The target is a lasso peptide biosynthesis PqqD family chaperone from Actinomycetes.

Target sequence: MIVRLRSTVTIADTEDGVVLLDRRTGRYFQLNVTGSQILRTLLDGSTIDAAVTALTASHGIGQDRARADVGKLIDRLSRARLVAVS

Starting nanobody, numbered sequentially along the chain: QVQLVESGGGSVQAGGSLRLSCAASGYTSKIHAMAWFRQAPGKGDERVAVIFLNAGLTNYADSVKGRFTISQDNAKNTVYLQMNSLKPEDTALYYCASPGRGEFEIRFNNWGQGTQVTVSS

Here is the predicted structure of the unmutated complex.
């Protein structure tokens, strides 16, 4: 599984996470520190499993919870049409 | 509850400049984004500028690009709109807005009363 930003989406770092701008619609979206870390890991080309492992290591949460959080983020980003998943 | 108070409006001839201020007061969570909107008589609201505080991200409506600049003063929770090369079409009530709590999509749903800008030809 590969996650990529759609070509119309701009990402910018904030103090507390990231902001995403969909240039096609003018809509803005935000992610907190945890969500931004997950997204950055996936955009580097990491697998779901690698992102889960990184999240458990960095946040001290269990693998089942980390997997759920990664899945929820991908689903949220996909429903908002901010990413393409292949 | 965050209260937003705009100032700096007034009357100016076409080609002139004004600087609007938006001060936050009352109980505040950290404000991470601010927008300026304008409402001309008989028209809907237009979002003219957005700034994401501490991210260096700004965005402008096409109608004002190159003429308006949004900026901030971190020390006072104040956001400015520098408006140059004003046109009669810029005549409107200008108000600033901040986002609501922690939503995934950022919606600017907390706004002040506004300050009137009138540009005569």
């Amino acid at each position: 599984m590969i996650v990529r930003l759609r070509s119309t989406v701009t990402i910018a770092d904030t103090e507390d996470g990231v902001v995403l701008l969909d240039r096609r619609t003018g809509r803005y979206f935000q992610l907190n520190v945890t969500g931004s870390q997950i997204l950055r890991t996936l955009l580097d080309g990491s697998t779901i499993d690698a992102a889960v492992t990184a999240l458990t290591a960095s946040h001290g949460i269990g693998q089942d919870r980390a997997r759920a959080d990664v899945g929820k983020l991908i689903d949220r980003l996909s429903r908002a049409r901010l990413v393409a998943v292949s | 509850q965050v209260q937003l108070v705009e100032s700096g409006g007034g009357s100016v001839q076409a080609g002139g400049s004004l600087r609007l201020s938006c001060a936050a007061s009352g109980y505040t969570s950290k404000i991470h984004a601010m927008a300026w909107f304008r409402q001309a008589p008989g028209k809907g609201d237009e979002r003219v500028a957005v700034i994401f505080l501490n991210a260096g991200l700004t965005n402008y409506a096409d109608s004002v690009k190159g003429r308006f600049t949004i900026s901030q003063d971190n020390a006072k929770n104040t956001v400015y709109l520098q408006m140059n090369s004003l046109k009669p079409e810029d005549t409107a009530l200008y108000y600033c807005a901040s986002p609501g709590r922690g939503e995934f999509e950022i919606r600017f749903n907390n706004w002040g009363q506004g300050t009137q800008v009138t540009v005569s030809s």

All structures and binding effects described here are computed, not measured.

## Variant 1

The binder receives F52W and N59D in CDR2 and F104G in CDR3. F52 packs against target V19 and Y28, while N59 grazes target L21 and Y28. F104 makes backbone hydrogen bonds with target Q30, and its ring lies against F29 and L31 on that strand and R76, L77 and A80 on a helix.

What these mutations produce is far weaker predicted binding, with no reliable pose. Glycine removes the ring that bridges strand and helix, a plausible cause, although the other mutations may contribute. The starting design remains the parent, the best design so far.

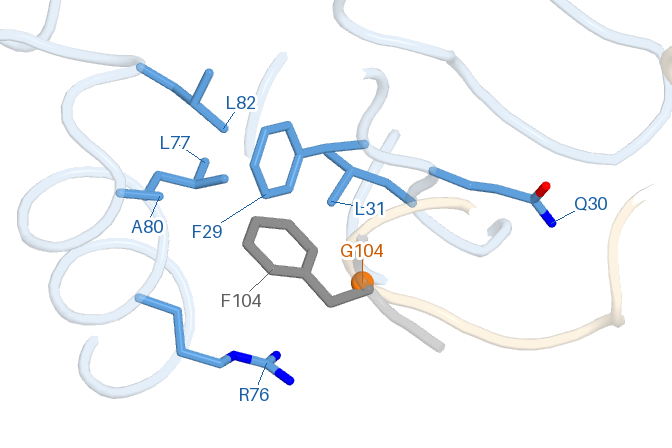
F104G near target F29, L31, R76, L77 and A80, with the old side chain gray, the new one orange and target residues blue. Throughout, dashed lines are the polar contacts of just the one model drawn; the discussion ignores those that don't recur across predictions.

## Variant 2

F52M replaces the ring on target V19 and Y28 with a flexible chain, and F104R puts a charge between the target's strand and helix.

Modeled together, they appear to impair binding severely, and no dependable pose emerges. Arginine probably suits this largely nonpolar site poorly, especially beside target R76.

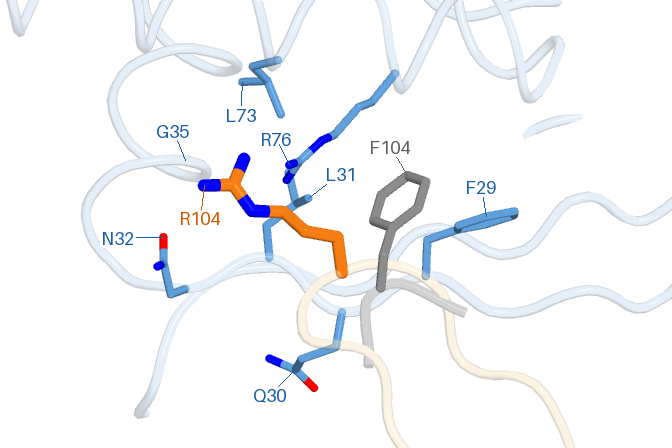
F104R near target F29, L31, L73 and R76.

## Variant 3

The mutations are L57N, F104M and I106T. Binder L57 brushes target A12, and F104 spans strand and helix. I106 pairs its backbone with target Y28 and packs against Y28, F29 and Q30.

Applied to the parent, they yield a much looser predicted binder whose placement is uncertain. Methionine lacks a flat ring and the other two replacements add polarity, so nonpolar packing may suffer in several places.

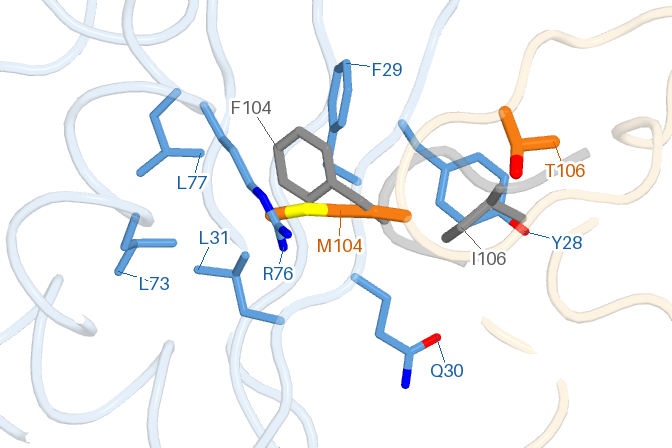
F104M and I106T near target Y28, F29, L31, R76 and L77.

## Variant 4

This variant combines F52Y, N59E and G102Y. Binder F52 and N59 both meet target Y28, the latter lightly, while G102 just reaches target Q30.

The predicted result is far weaker binding, again without a trustworthy pose, even though F104 is intact. A large ring may crowd CDR3 where glycine once fitted, but the added hydroxyl and charge in CDR2 are also candidates.

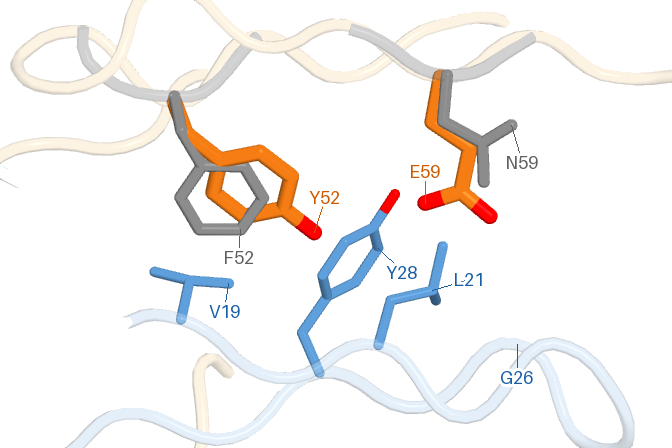
F52Y and N59E laid onto the parent's pose, near target V19, L21 and Y28.

## Variant 5

F52I puts a branched chain in place of the ring on target V19 and Y28. F104Y adds a hydroxyl to the ring that reaches target L77 and A80.

In the model, the pair appears to impair binding greatly, leaving no convincing pose. The hydroxyl may be hard to accommodate against the helix, though its effect cannot be separated from that of F52I.

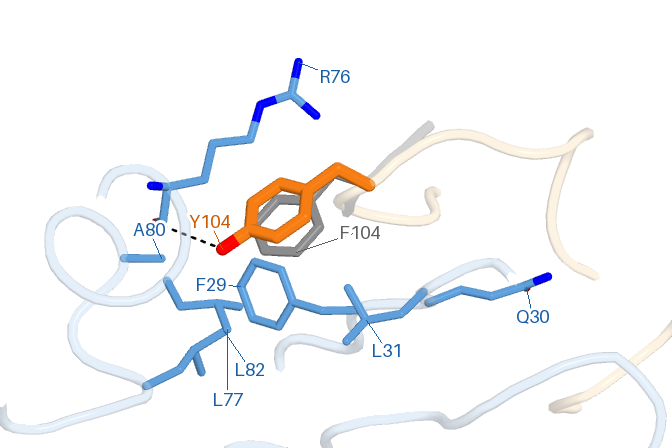
F104Y near target F29, L31, R76, L77 and A80.

## Variant 6

H32L alters a CDR1 residue that skims target D16. R101K alters a CDR3 residue with no persistent target contact.

These mutations yield a tighter predicted binder, and the variant becomes the parent. L32 lightly touches target Q30, and K101 has no lasting partner. Elsewhere, binder K30 gains a salt bridge to target D16 and binder N54 packs on target E15. The benefit may therefore be indirect, through a better fit to this acidic loop.

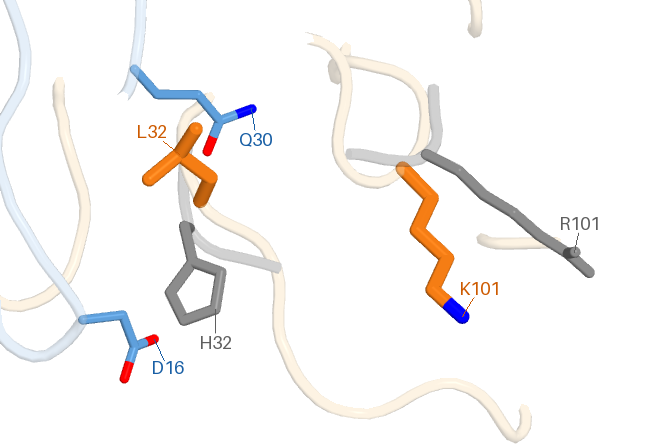
H32L and R101K with target D16 and Q30.

## Variant 7

K30N removes the binder lysine paired with target D16, and F52S shrinks the side chain on target V19 and Y28.

What they produce is essentially unaltered predicted binding, so the parent stays. The salt bridge disappears, but S52 still contacts both target residues. CDR2 rearranges: N54 moves from target E15 to T14, and L57 gains a contact with target T10 and a backbone hydrogen bond to Y28. These gains may offset the losses, and a ring at 52 seems dispensable in this setting.

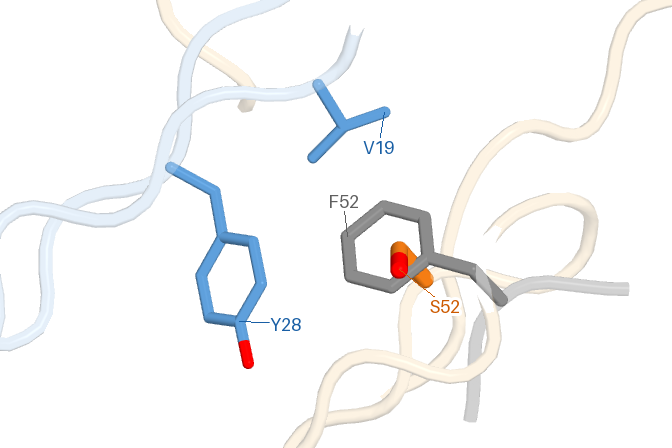
F52S beside target V19 and Y28.

## Variant 8

E103G removes the side chain of a residue whose backbone hydrogen-bonds to target Q30. I106V trims a methyl group from the residue lying along target Y28, F29 and Q30.

The modeled pair appears to impair binding. Both positions keep their contacts and new ones form nearby, but binder K30, N54 and A55 lose their hold on target D16, E15 and T14. A more flexible CDR3 may shift the binder away from that loop.

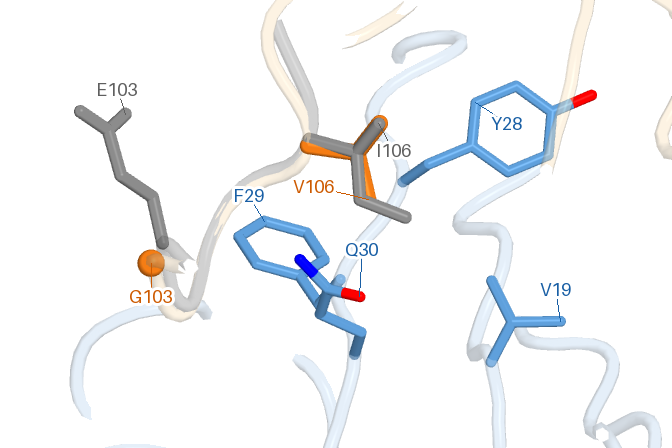
I106V and E103G near target Y28, F29 and Q30.

## Variant 9

N54Y and N59F introduce two rings into CDR2. N54 packs on target E15, while N59 sits at the fringe of target L21 and Y28.

Together they yield a looser predicted binder. F59 does pack against L21 and Y28, but Y54 has only a glancing contact with E15. The tyrosine may fit the charged loop poorly, and the extra packing at 59 is not enough to produce a net gain.

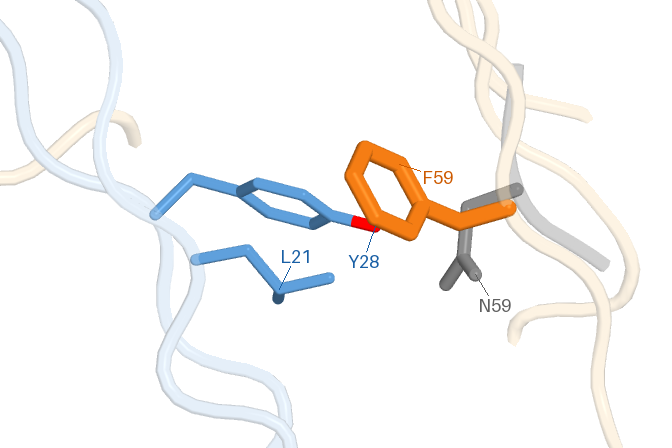
N59F beside target L21 and Y28.

## Variant 10

K30S removes the binder's salt bridge to target D16, and I106V again shortens the residue along target Y28, F29 and Q30.

The computed outcome is roughly unaltered binding, and the parent is kept. S30 makes no steady contact, V106 retains those of isoleucine, and binder R107 no longer sits close to the like-charged target R27. Valine thus seems tolerated, which casts suspicion on E103G in variant 8. The K30 salt bridge again looks expendable.

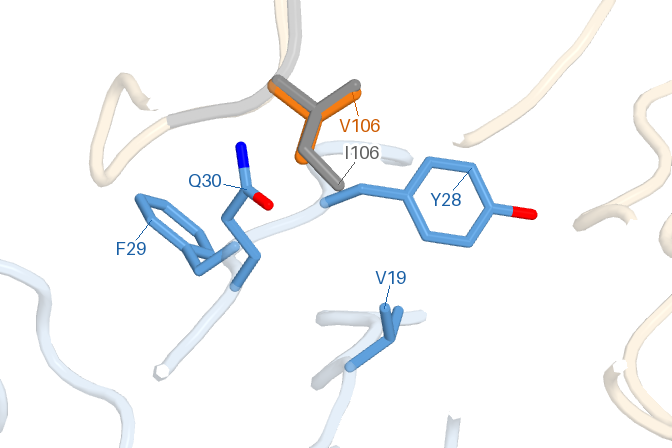
I106V near target Y28, F29 and Q30.

## Variant 11

M34I in CDR1 and G100L in CDR3 change two residues that have no consistent contact with the target.

What is modeled here appears to enhance binding, and both mutations pass into the new parent. Neither new residue makes a steady target contact, so the interface offers no direct explanation. Isoleucine may improve the binder's internal packing, or replacing glycine may restrict CDR3 to a useful shape.

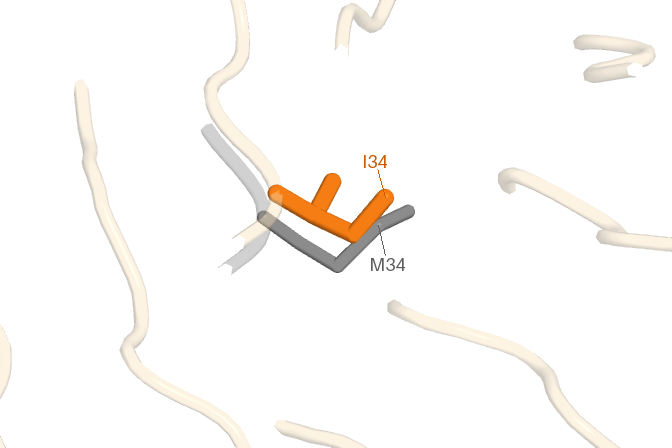
M34I, with no target residue close enough to be drawn.

## Variant 12

P99A changes a CDR3 residue with no stable target contact. It comes with E103G and I106V, at the positions whose backbones bond to target Q30 and Y28.

The three yield a tighter predicted binder and are carried forward. A99 still has no steady contact, G103 only grazes Q30, and V106 keeps its contacts. The backbone of binder L100 now hydrogen-bonds to target Q30, L32 packs on that same residue, and L57 packs on target A12.

Removing proline may let the loop settle differently. However, the parent has also changed since variant 8, so P99A cannot take sole credit for the reversal.

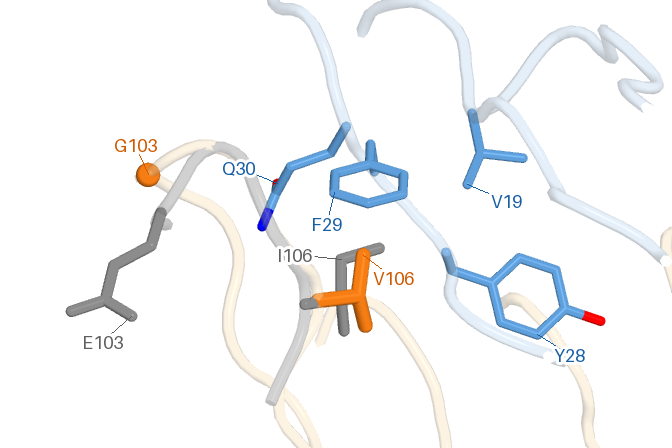
I106V and E103G near target Y28, F29 and Q30.

## Variant 13

L32F and F52L exchange leucine and phenylalanine between two binder positions. L32 rests on target Q30, and F52 on target V19 and Y28.

What the exchange produces is weaker predicted binding. L52 keeps both contacts, but F32 packs on V19 instead of Q30. Binder R47 loses its packing on target Y28, and K101 loses a salt bridge that it makes to target E15 in the current parent. Since even serine was tolerated at 52 earlier, the added bulk at 32 is the likelier cause.

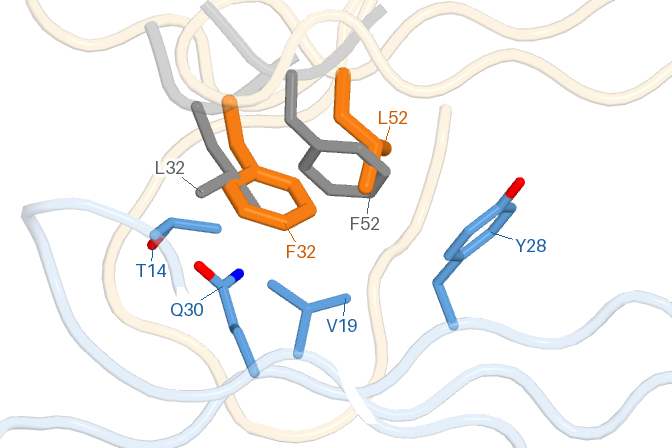
F52L and L32F near target V19, Y28 and Q30.

## Variant 14

The mutations are L57V, K101M and F104Y. Binder L57 packs on target A12, K101 forms salt bridges with target E15 and D16, and F104 fills the site between strand and helix.

In the model they appear to impair binding severely. V57 keeps its contact, but neutral M101 loses both salt bridges. Y104 gains a hydrogen bond to the backbone of target R76 while losing contact with A80. Lost charge pairing and a less snug ring probably both matter.

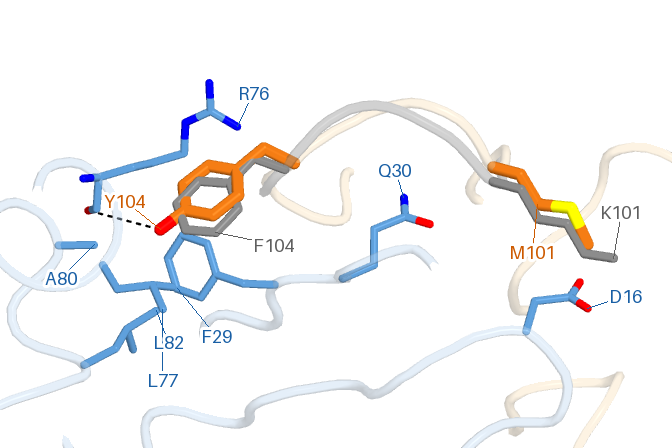
F104Y and K101M near target D16, F29, R76, L77 and A80.

## Variant 15

L32H and G103D put polar side chains at two positions touching target Q30. F104L replaces the ring that contacts target F29, L31, R76, L77 and A80.

The combination yields a far looser predicted binder. H32 and the backbone of D103 hydrogen-bond to Q30, but binder G102 loses its bond there and K101 parts from target E15. L104 keeps its backbone pairing yet packs only on F29 and R76, suggesting that leucine underfills the site.

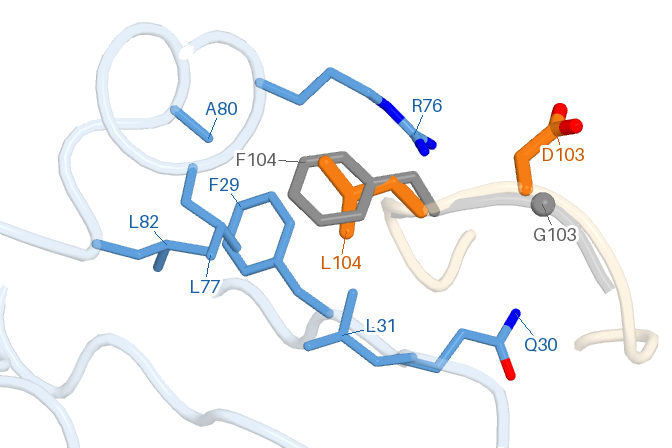
F104L and G103D near target F29, Q30, L31, R76, L77 and A80.

## Variant 16

V50Y enlarges a CDR2 residue packed on target Y28. L100V shortens a residue whose backbone bonds to target Q30.

The predicted effect is much weaker binding. Y50 packs on Y28 and adds a hydrogen bond, and V100 keeps its backbone bond, while binder K101 loses the salt bridge to target E15. These contacts hardly explain so large a drop. Tyrosine may crowd the space around Y28, or branched valine may distort CDR3.

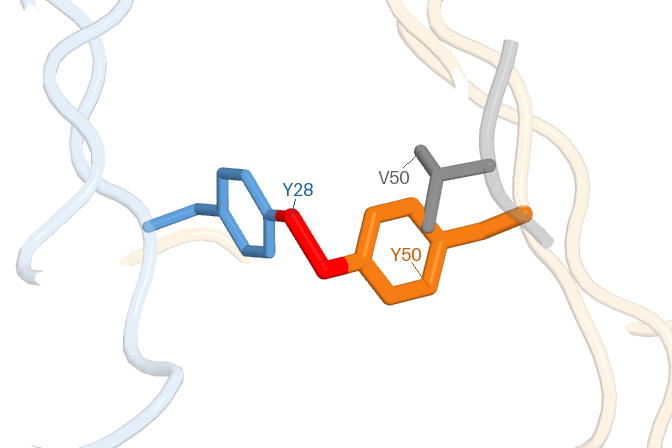
V50Y beside target Y28.

## Variant 17

F52W enlarges the ring on target V19 and Y28, and F104I removes the ring between the target's strand and helix.

Modeled together, they appear to impair binding greatly. W52 reaches the same partners, but I104 retains packing only on target L31 and R76, and binder K101 again loses target E15. Like leucine, isoleucine preserves the backbone pairing but misses L77 and A80, so being hydrophobic is probably not enough here.

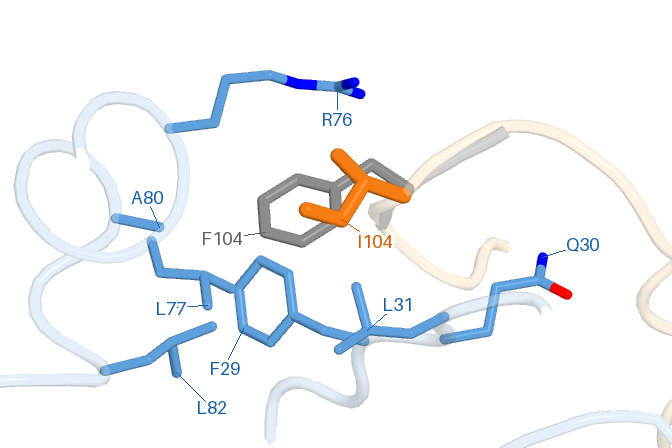
F104I near target F29, L31, R76, L77 and A80.

## Variant 18

G103H adds a side chain where the binder skims target Q30. F104Y alters the neighboring ring, which reaches across to target A80.

The pair yields a looser predicted binder, though the loss is smaller than in variant 14, which also lacked K101. The backbone of H103 hydrogen-bonds to Q30, and Y104 keeps most of the packing but again misses A80. The hydroxyl may displace the ring, although histidine could share responsibility.

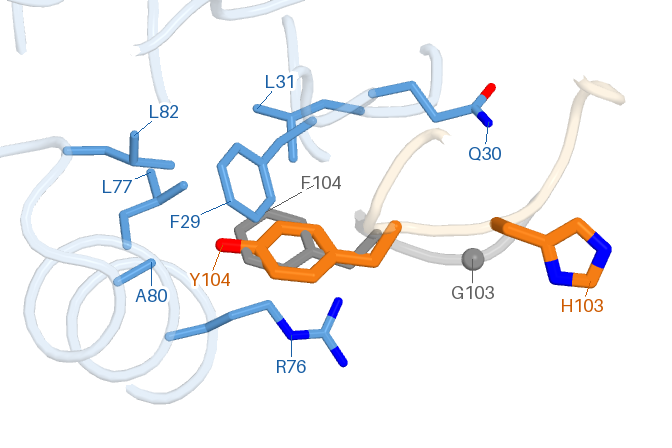
F104Y and G103H near target F29, Q30, R76, L77 and A80.

## Variant 19

L53M and N59D alter the margins of CDR2, where L53 brushes target E15 and N59 brushes target L21 and Y28.

What they produce is about the same predicted binding, so neither is adopted. M53 remains peripheral. D59 packs on Y28 and hydrogen-bonds to it, and binder R47 and F108 also gain contacts with that tyrosine. The cost of stripping water from the aspartate may cancel these gains.

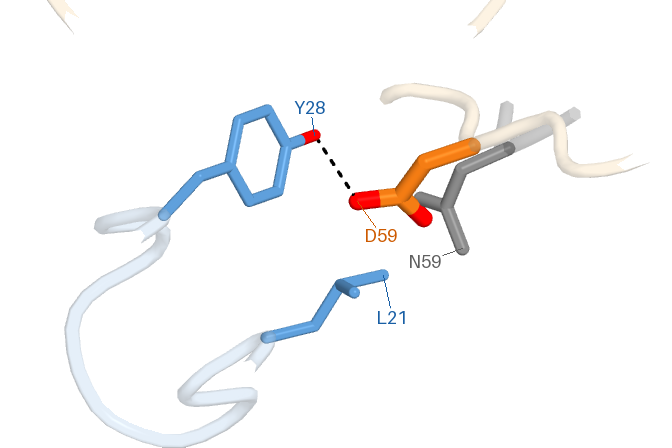
N59D beside target L21 and Y28.

## The resulting design

Variant 12 is the best overall, carrying H32L, M34I, P99A, G100L, R101K, E103G and I106V. It has a confidently modeled interface and is predicted to bind far better than the starting nanobody.

Its sequence: QVQLVESGGGSVQAGGSLRLSCAASGYTSKILAIAWFRQAPGKGDERVAVIFLNAGLTNYADSVKGRFTISQDNAKNTVYLQMNSLKPEDTALYYCASALKGGFEVRFNNWGQGTQVTVSS

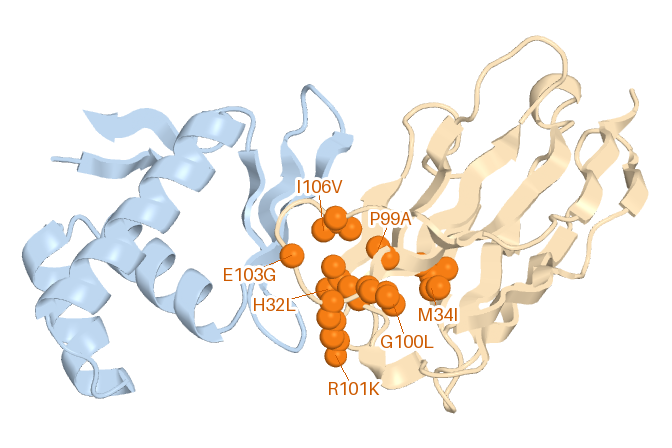
The final complex, with the target pale blue, the binder pale orange and side chains that differ from the start as orange spheres.

## What the predictions favor

The predictions favor a CDR3 that pairs with the target's strand, through the backbones of binder 104 and 106 at target Q30 and Y28, with further bonds from 100 and 102 to Q30. Position 104 is best served by phenylalanine, which covers target F29, L31, R76, L77 and A80. Every variant replacing it loses predicted binding, although none changes it alone.

Around this core, the models favor compact nonpolar side chains: valine or isoleucine at 106, valine at 50 against target Y28, and leucine at 32 against target Q30. Position 52 covers target V19 and Y28 but seems more tolerant. Charges complement the edges, with binder K101 facing target E15 and D16, binder E105 facing target R27, and framework R47 bonding to the backbone of target G26.

The predicted gains all involve residues with little direct side-chain contact, suggesting that loop shape matters, and the best design combines I34, A99, L100 and G103. The predictions argue against replacing F104, neutralizing K101, or adding large rings at 32, 50, 54 or 102, and extra hydrogen bonds alone give no assurance of improvement.